Biochemist: The target is a flavodoxin from Bacillota, and the site mixes lysines and acidic residues with methionines and exposed backbone. How does a nanobody cover the greasy parts while satisfying the polar groups around them?

The target sequence: MKTLIIFSSKYGSTKKCAELIMKDLKGKVNMINLKNQKCKNVDNYDTVLICGAIYAGKLHSEVRKFVEDNKECLLEKNLGLFICCKEEKEKALEYMKYNIPDLIIQKAFIKEHLGHEINLEKMNFLEKFLLKSIFKIKESYSKVDYDAIKRITNKINEMGVTNG

The starting nanobody, numbered sequentially like the target and not by an antibody scheme: QVQLQESGGGLVQPGGSLRLSCAASGSREEIVYMGWYRQAPGKQREQVATIDDDGDITYADSVKGRFTISRDNAKNTVYLQMNSLKPEDTAVYYCNAIEQLNEDQYELSWGQGTQVTVSS

Predicted structure:
Amino acid sequence: MKTLIIFSSKYGSTKKCAELIMKDLKGKVNMINLKNQKCKNVDNYDTVLICGAIYAGKLHSEVRKFVEDNKECLLEKNLGLFICCKEEKEKALEYMKYNIPDLIIQKAFIKEHLGHEINLEKMNFLEKFLLKSIFKIKESYSKVDYDAIKRITNKINEMGVTNG
Amino acid sequence: QVQLQESGGGLVQPGGSLRLSCAASGSREEIVYMGWYRQAPGKQREQVATIDDDGDITYADSVKGRFTISRDNAKNTVYLQMNSLKPEDTAVYYCNAIEQLNEDQYELSWGQGTQVTVSS
């Protein structure tokens, strides 16, 4: 079992969630941040996990482009979709439907809302100003859903044993 | 490609101690995470203790106060000091590590495991 984890992170929340998933997975796992590069060789993996952040109702463009560019290949994989956002689970699932093709959503064997985290230390002055002034976020915090992380890793590890 | 080798397992009586070691070799880049996991027969593999490159440590609730993880950064080796061992600690203990290959790419590797048996 070879697993690929895809994320694109500006503020670190999605990276943290992807790392939490990665470290508990059995088998060979590669994780790639799409922020600075494109993913190659998707076809070499059995399982693909896509960790995306939603801001203002939109999934990061790098993740949307990855899904569009690899749609046919992804439909042949064990596929997991994970959303990081401030909103509750019901709204997160609604955003997923607006940002990801229906066939990809239906293919995914697991779909989870992972919560979110804000790390001001990784942001520039303008970003901090906007968060503090408009969104009223004055300090770093983490509301990661560790129970969802556990469900994800358990389910993937069970698949690896049977496909083994 | 990182290769991990666990050592230090064995048979010990309840209340005894063991020290596990996991040495990483073949690494050409930075190892940013190392952890200890265990798997008892018929159970899922569970996290026991972890340490990252910032020195942040986590422990499973079942081992807090009894187990101590430490890392020798110069040797890319992680240790698990296991005190006050109980029959429930009987398992195969696995080491893993995450290597950062470059700014955007990471790779996870597992060791082969070492048996710890706690029995009278």

Structural biologist: Every structure and outcome here is a computed prediction, with nothing measured at the bench. At the start, the binder's CDR3 pairs backbone to backbone with a target strand at Val29, Met31 and Asn33, and lays side chains against Met22 and Lys23 in a target helix. The binder's framework adds hydrogen bonds around target Lys23, Asp24 and Leu25.

Biochemist: With that design as the running best, what does p.Leu108Glu in CDR3 do?

Structural biologist: The modelled interface deteriorates sharply. Binder Leu108 rests against target Met22 and Val29, and its backbone hydrogen-bonds to that of Val29. The mutant has no reliable placement, so its contacts are unknown, but a carboxylate is probably costly to bury among these nonpolar groups.

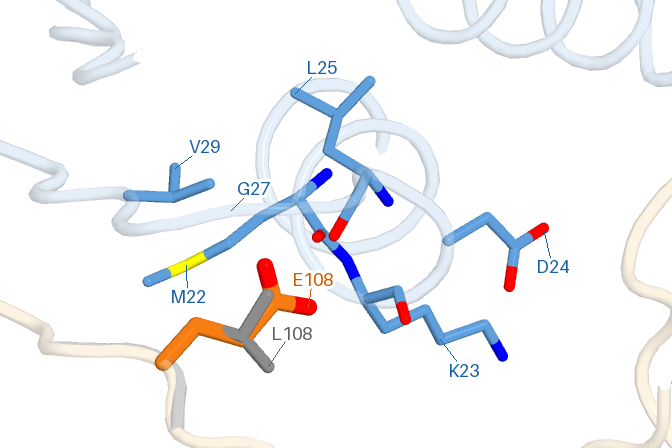
The swap p.Leu108Glu overlaid on the earlier pose near target Met22, Leu25 and Val29, with the old side chain gray, the new one orange and target residues blue. In every panel, a dashed line is a polar contact in that particular model; the text counts only contacts that most of the models share.

Biochemist: And p.Leu108Phe, which stays hydrophobic?

Structural biologist: Again the modelled interface deteriorates greatly. The binder cannot be placed with confidence, which suggests that greasiness is not enough. A flat ring may fit poorly where branched leucine meets target Met22 and Val29.

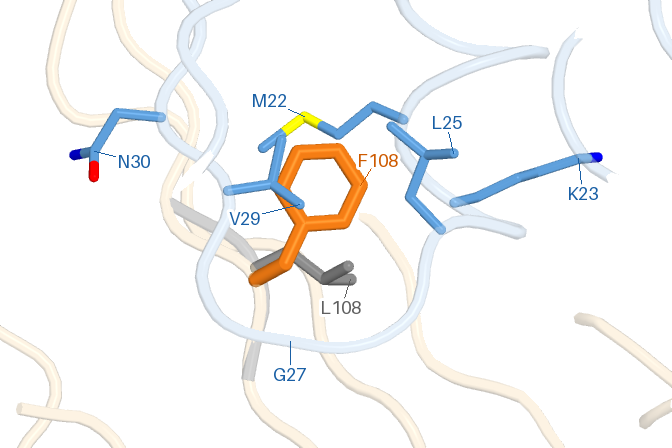
The swap p.Leu108Phe overlaid on the earlier pose near target Met22, Val29 and Asn30.

Biochemist: What about p.Leu108Trp?

Structural biologist: It too brings a large deterioration in the modelled interface. No dependable arrangement emerges, and I infer that the indole is too bulky or rigid for leucine's place beside the target strand. Leu108 stays.

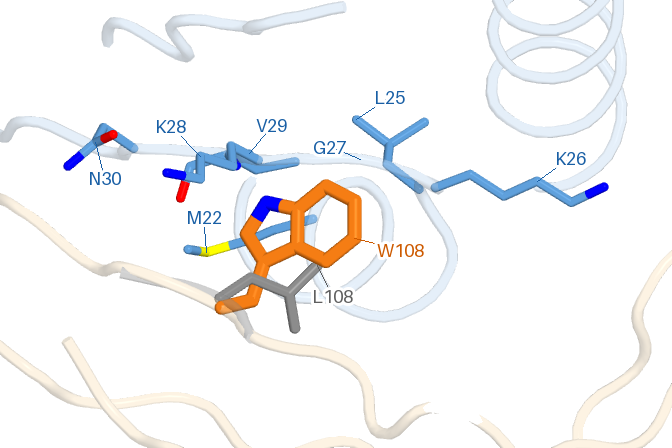
The swap p.Leu108Trp overlaid on the earlier pose near target Met22, Leu25, Gly27 and Val29.

Biochemist: How does p.Tyr33Glu in CDR1 fare together with p.Asp104Gly in CDR3?

Structural biologist: The modelled interface deteriorates severely. In the running best, binder Tyr33 lies against target Lys23. Binder Asp104 pairs with the backbone of target Asn33, hydrogen-bonds to Asn36 and touches Gln37. The mutant's position is uncertain. Losing the ring or loosening the loop with glycine could each matter, and this pair cannot separate them.

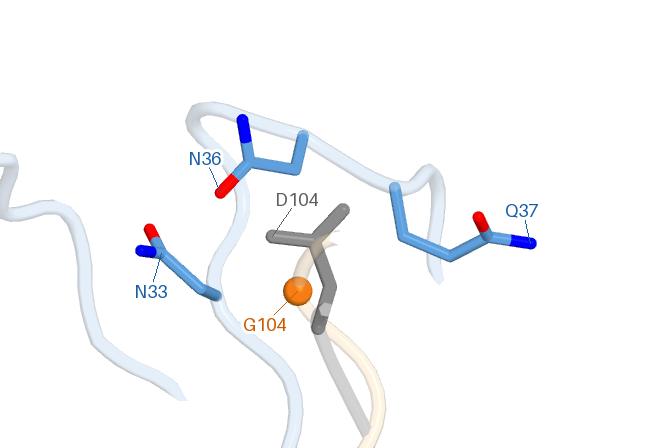
The swap p.Asp104Gly with target Asn33, Asn36 and Gln37.

Biochemist: Take p.Tyr33Phe with the CDR3 swap p.Gln105Gly.

Structural biologist: Here the modelled interface deteriorates plainly, though less drastically. Binder Phe33 still leans on target Lys23. Binder Gln105 has a hydrogen bond to target Gln37, whereas glycine only grazes Gln37 and Met31. The bond from framework Gln44 to target Glu158 also disappears. Those losses may explain the result, but the missing tyrosine hydroxyl cannot be excluded.

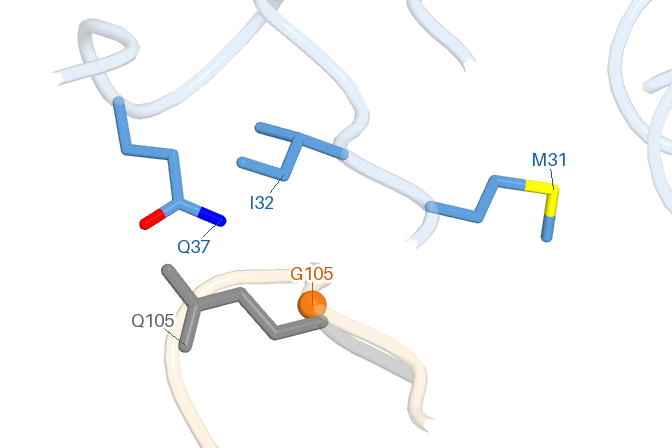
The swap p.Gln105Gly with target Met31, Ile32 and Gln37.

Biochemist: What happens with p.Tyr106Ile, further along CDR3?

Structural biologist: A steep deterioration of the modelled interface follows. Binder Tyr106 spans target Lys15, Met22 and Met31, hydrogen-bonding to Lys15 and pairing with the Met31 backbone. With isoleucine there is no trustworthy pose. A shorter, branched side chain probably cannot bridge helix and strand as the ring does.

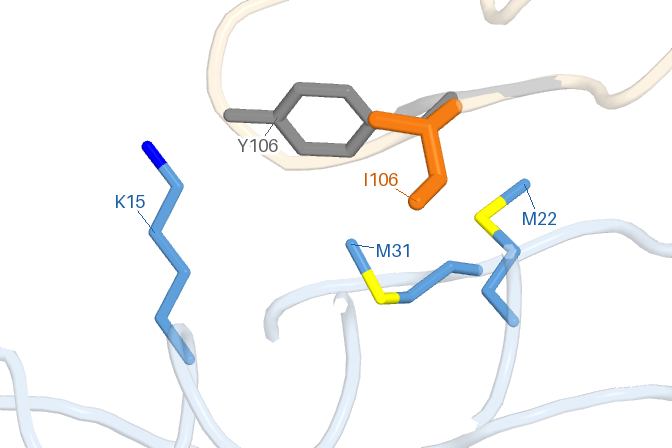
The swap p.Tyr106Ile overlaid on the earlier pose near target Lys15, Met22 and Met31.

Biochemist: And p.Asn102Thr, in the same loop?

Structural biologist: The modelled interface is essentially unchanged. Either residue merely brushes target Gln37. Binder Asp104 gains a hydrogen bond to target Asn33 but stops packing against Asn36, and binder Ile98 loses its contact with target Lys23. Position 102 looks peripheral, and the swap is not kept.

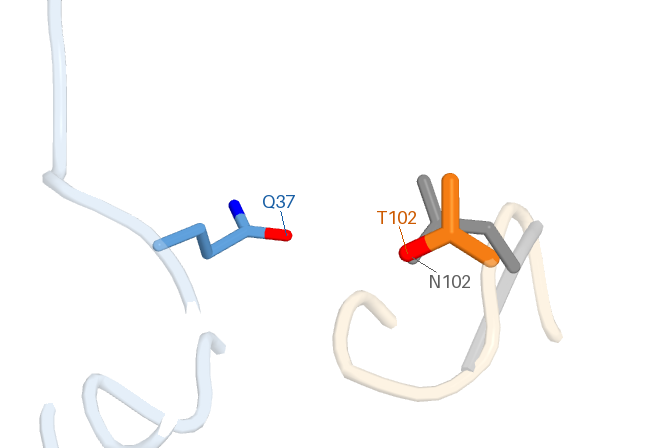
The swap p.Asn102Thr with target Gln37.

Biochemist: What comes of p.Tyr106Ala?

Structural biologist: The modelled interface deteriorates heavily. Alanine keeps the backbone bond to target Met31 but gives up the packing on Lys15, Met22 and Met31, along with the hydrogen bond to Lys15. Binder Ile98 also leaves target Lys23. Backbone pairing alone seems insufficient at this position.

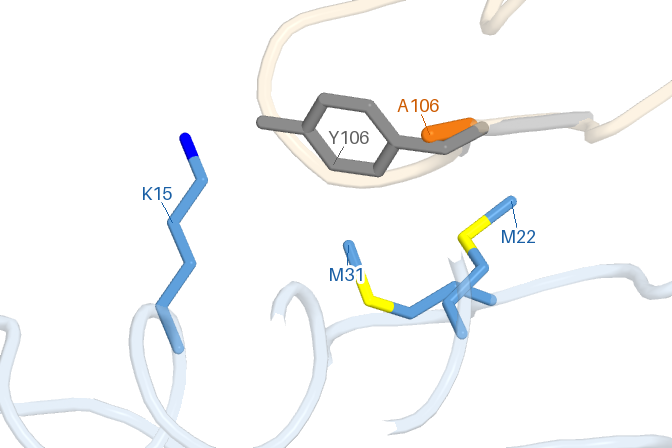
The swap p.Tyr106Ala with target Lys15, Met22 and Met31.

Biochemist: Suppose p.Tyr33Ile comes with p.Asp104Leu.

Structural biologist: That mutant's modelled interface deteriorates by a wide margin, and it finds no convincing position. Isoleucine removes the ring beside target Lys23, while leucine puts hydrocarbon where aspartate meets the amides of target Asn33, Asn36 and Gln37. Either could be responsible.

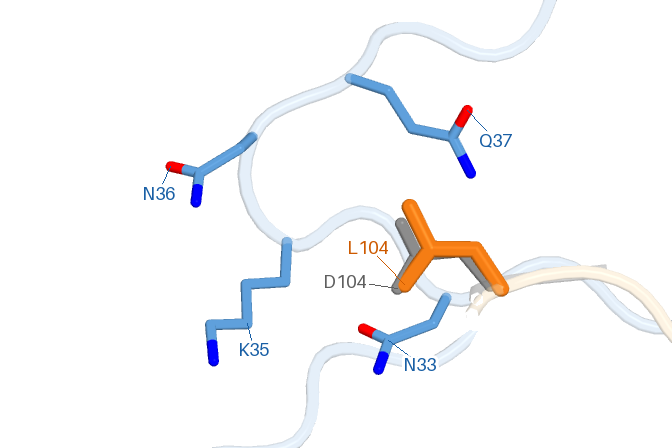
The swap p.Asp104Leu with target Asn33, Lys35, Asn36 and Gln37.

Biochemist: How about p.Tyr33Phe plus p.Tyr106Gly?

Structural biologist: The deterioration in the modelled interface is large, and the pose is unresolved. Glycine offers nothing to cover target Lys15, Met22 and Met31. That would fit the alanine result, although this mutant does not isolate either swap.

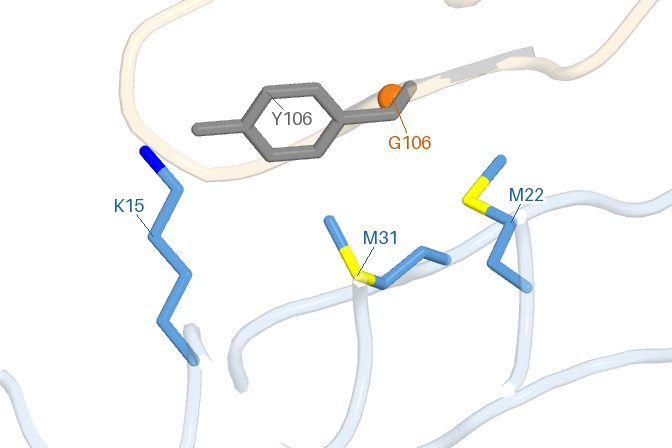
The swap p.Tyr106Gly with target Lys15, Met22 and Met31.

Biochemist: And p.Asp104Tyr alongside p.Tyr106Gly?

Structural biologist: Once more the modelled interface deteriorates drastically. There is no secure placement from which to read contacts. A ring at binder position 104 apparently cannot replace the one over the target methionines, and it may bring trouble of its own near target Asn33.

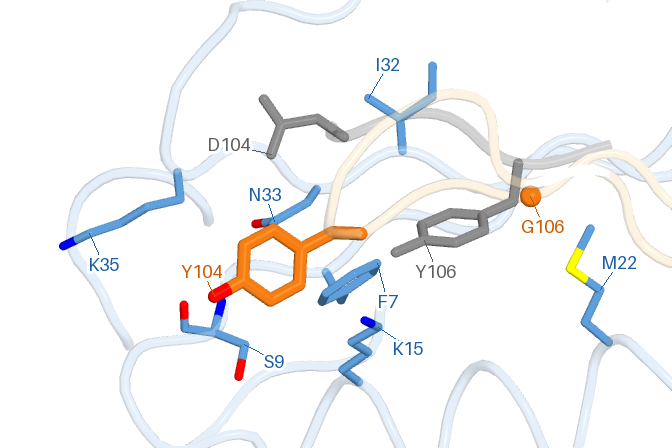
The swaps p.Asp104Tyr and p.Tyr106Gly overlaid on the earlier pose near target Phe7, Lys15, Met22 and Asn33.

Biochemist: What does p.Asp56Ser in CDR2 do with p.Asp104Asn?

Structural biologist: The modelled interface improves, and this mutant becomes the running best with both swaps. Binder Asn104 keeps the backbone pairing with target Asn33 and adds a further hydrogen bond to it, while letting go of Asn36. Binder Asp52 gains a salt bridge to target Lys23, and binder Gln105 loses its contacts with target Gln37. An amide can donate as well as accept hydrogen bonds, which may suit this polar patch. Binder position 56 makes no consistent contact before or after, but an indirect contribution remains possible.

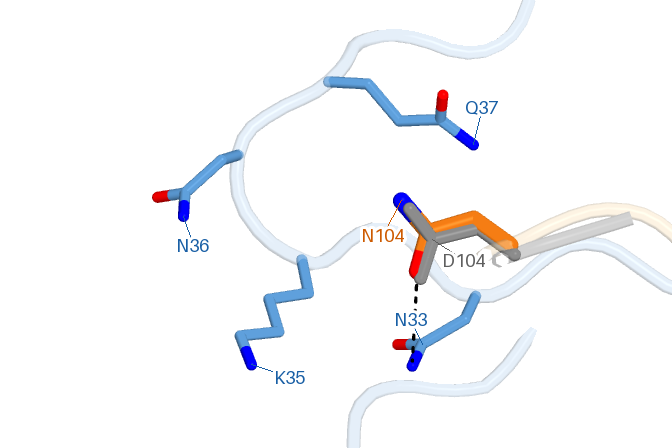
The swap p.Asp104Asn with target Asn33, Lys35, Asn36 and Gln37.

Biochemist: On that background, what about p.Leu108Gly?

Structural biologist: The modelled interface deteriorates dramatically, leaving the binder's position in doubt. Glycine has no side chain to set against target Met22 and Val29, and may loosen the paired backbone. Since charged, larger and smaller replacements all fare badly, leucine's shape and nonpolar character both seem to count.

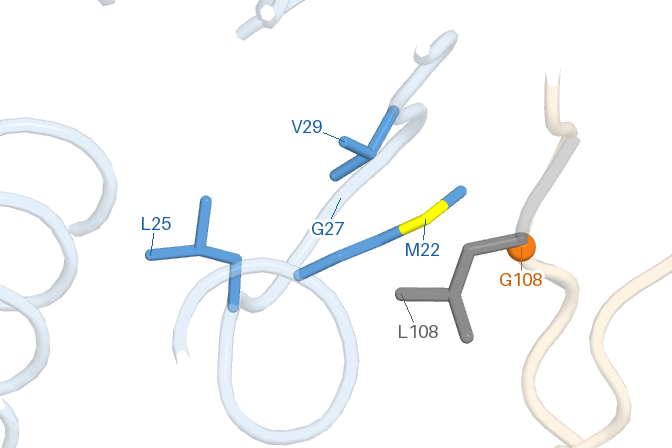
The swap p.Leu108Gly overlaid on the earlier pose near target Met22, Leu25, Gly27 and Val29.

Biochemist: And p.Tyr106Trp?

Structural biologist: With this swap the modelled interface improves, so it joins the running best. Tryptophan gives up the hydrogen bond to target Lys15 but retains the packing on Lys15, Met22 and Met31 and the backbone pairing. It also reaches target Phe7 and Asn33. In the framework, Gln39 gains a hydrogen bond to target Lys26, and Trp110 settles against target Lys26 and Gly27. Given the isoleucine and alanine results, broad aromatic coverage probably matters more here than the hydroxyl.

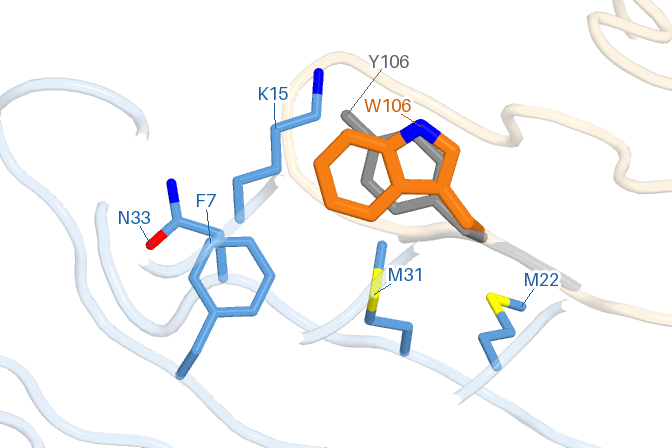
The swap p.Tyr106Trp with target Phe7, Lys15, Met22, Met31 and Asn33.

Biochemist: How does p.Tyr33Arg fare?

Structural biologist: The modelled interface deteriorates strongly, so Tyr33 stays. Arginine scarcely meets target Lys23, and binder Asn96 loses its hydrogen bond to that lysine's backbone. A new backbone hydrogen bond from binder Asn104 to target Gln37 does not compensate. A ring can lie along lysine's hydrocarbon stem, whereas arginine probably sacrifices that fit and adds charge repulsion.

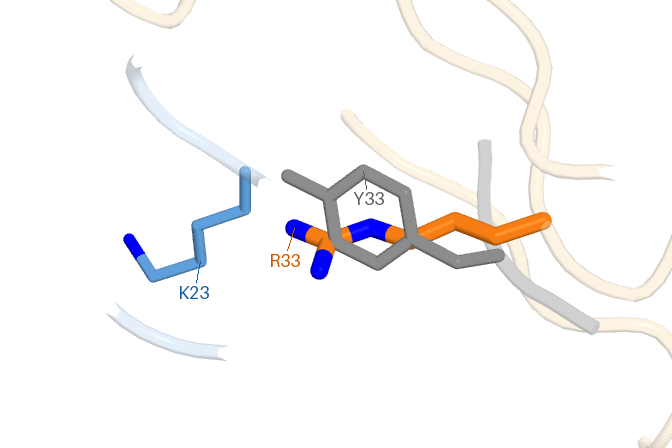
The swap p.Tyr33Arg with target Lys23.

Biochemist: Which design is best overall?

Structural biologist: The one carrying p.Asp56Ser, p.Asp104Asn and p.Tyr106Trp. Its modelled interface improves greatly on the starting one and is predicted with confidence.

Its sequence: QVQLQESGGGLVQPGGSLRLSCAASGSREEIVYMGWYRQAPGKQREQVATIDDDGSITYADSVKGRFTISRDNAKNTVYLQMNSLKPEDTAVYYCNAIEQLNENQWELSWGQGTQVTVSS

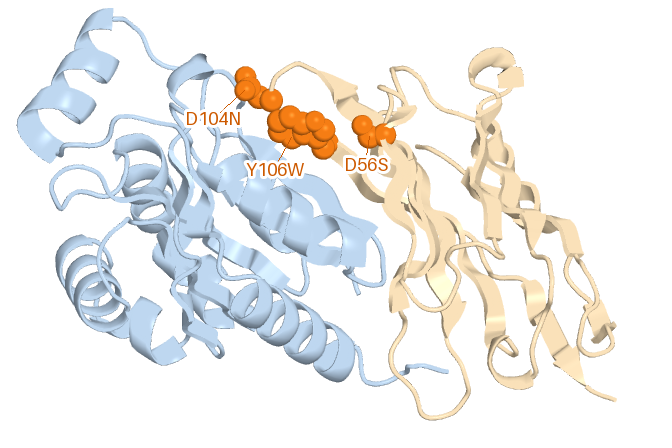
The whole final complex, with the target pale blue, the binder pale orange and the side chains from p.Asp56Ser, p.Asp104Asn and p.Tyr106Trp as orange spheres.

Biochemist: So what does this target want from a binder?

Structural biologist: The predictions favor a CDR3 whose positions 104, 106 and 108 pair with the target backbone at Asn33, Met31 and Val29, each carrying a suitable side chain. That means leucine at 108 against target Met22 and Val29, and a large aromatic at 106, with tryptophan ahead of tyrosine. At 104 they lean toward a small polar residue, though asparagine's advantage appears only together with Ser56.

Around that core, the favored design keeps binder Tyr33 and Ile98 against target Lys23, with binder Tyr37 and Asn96 bonding to its backbone. Framework Gln39 and Trp110 hold the target loop from Leu25 to Gly27, and Gln44 reaches target Asn154 and Glu158. Of these supporting residues, only Tyr33 is tested by a swap.

The predictions argue against glutamate, aromatic rings or glycine at binder position 108, small or aliphatic residues at 106, and arginine at 33. Glycine at 104 or 105 and bulky hydrophobic residues at 104 also look unfavorable, though that evidence comes only from paired swaps.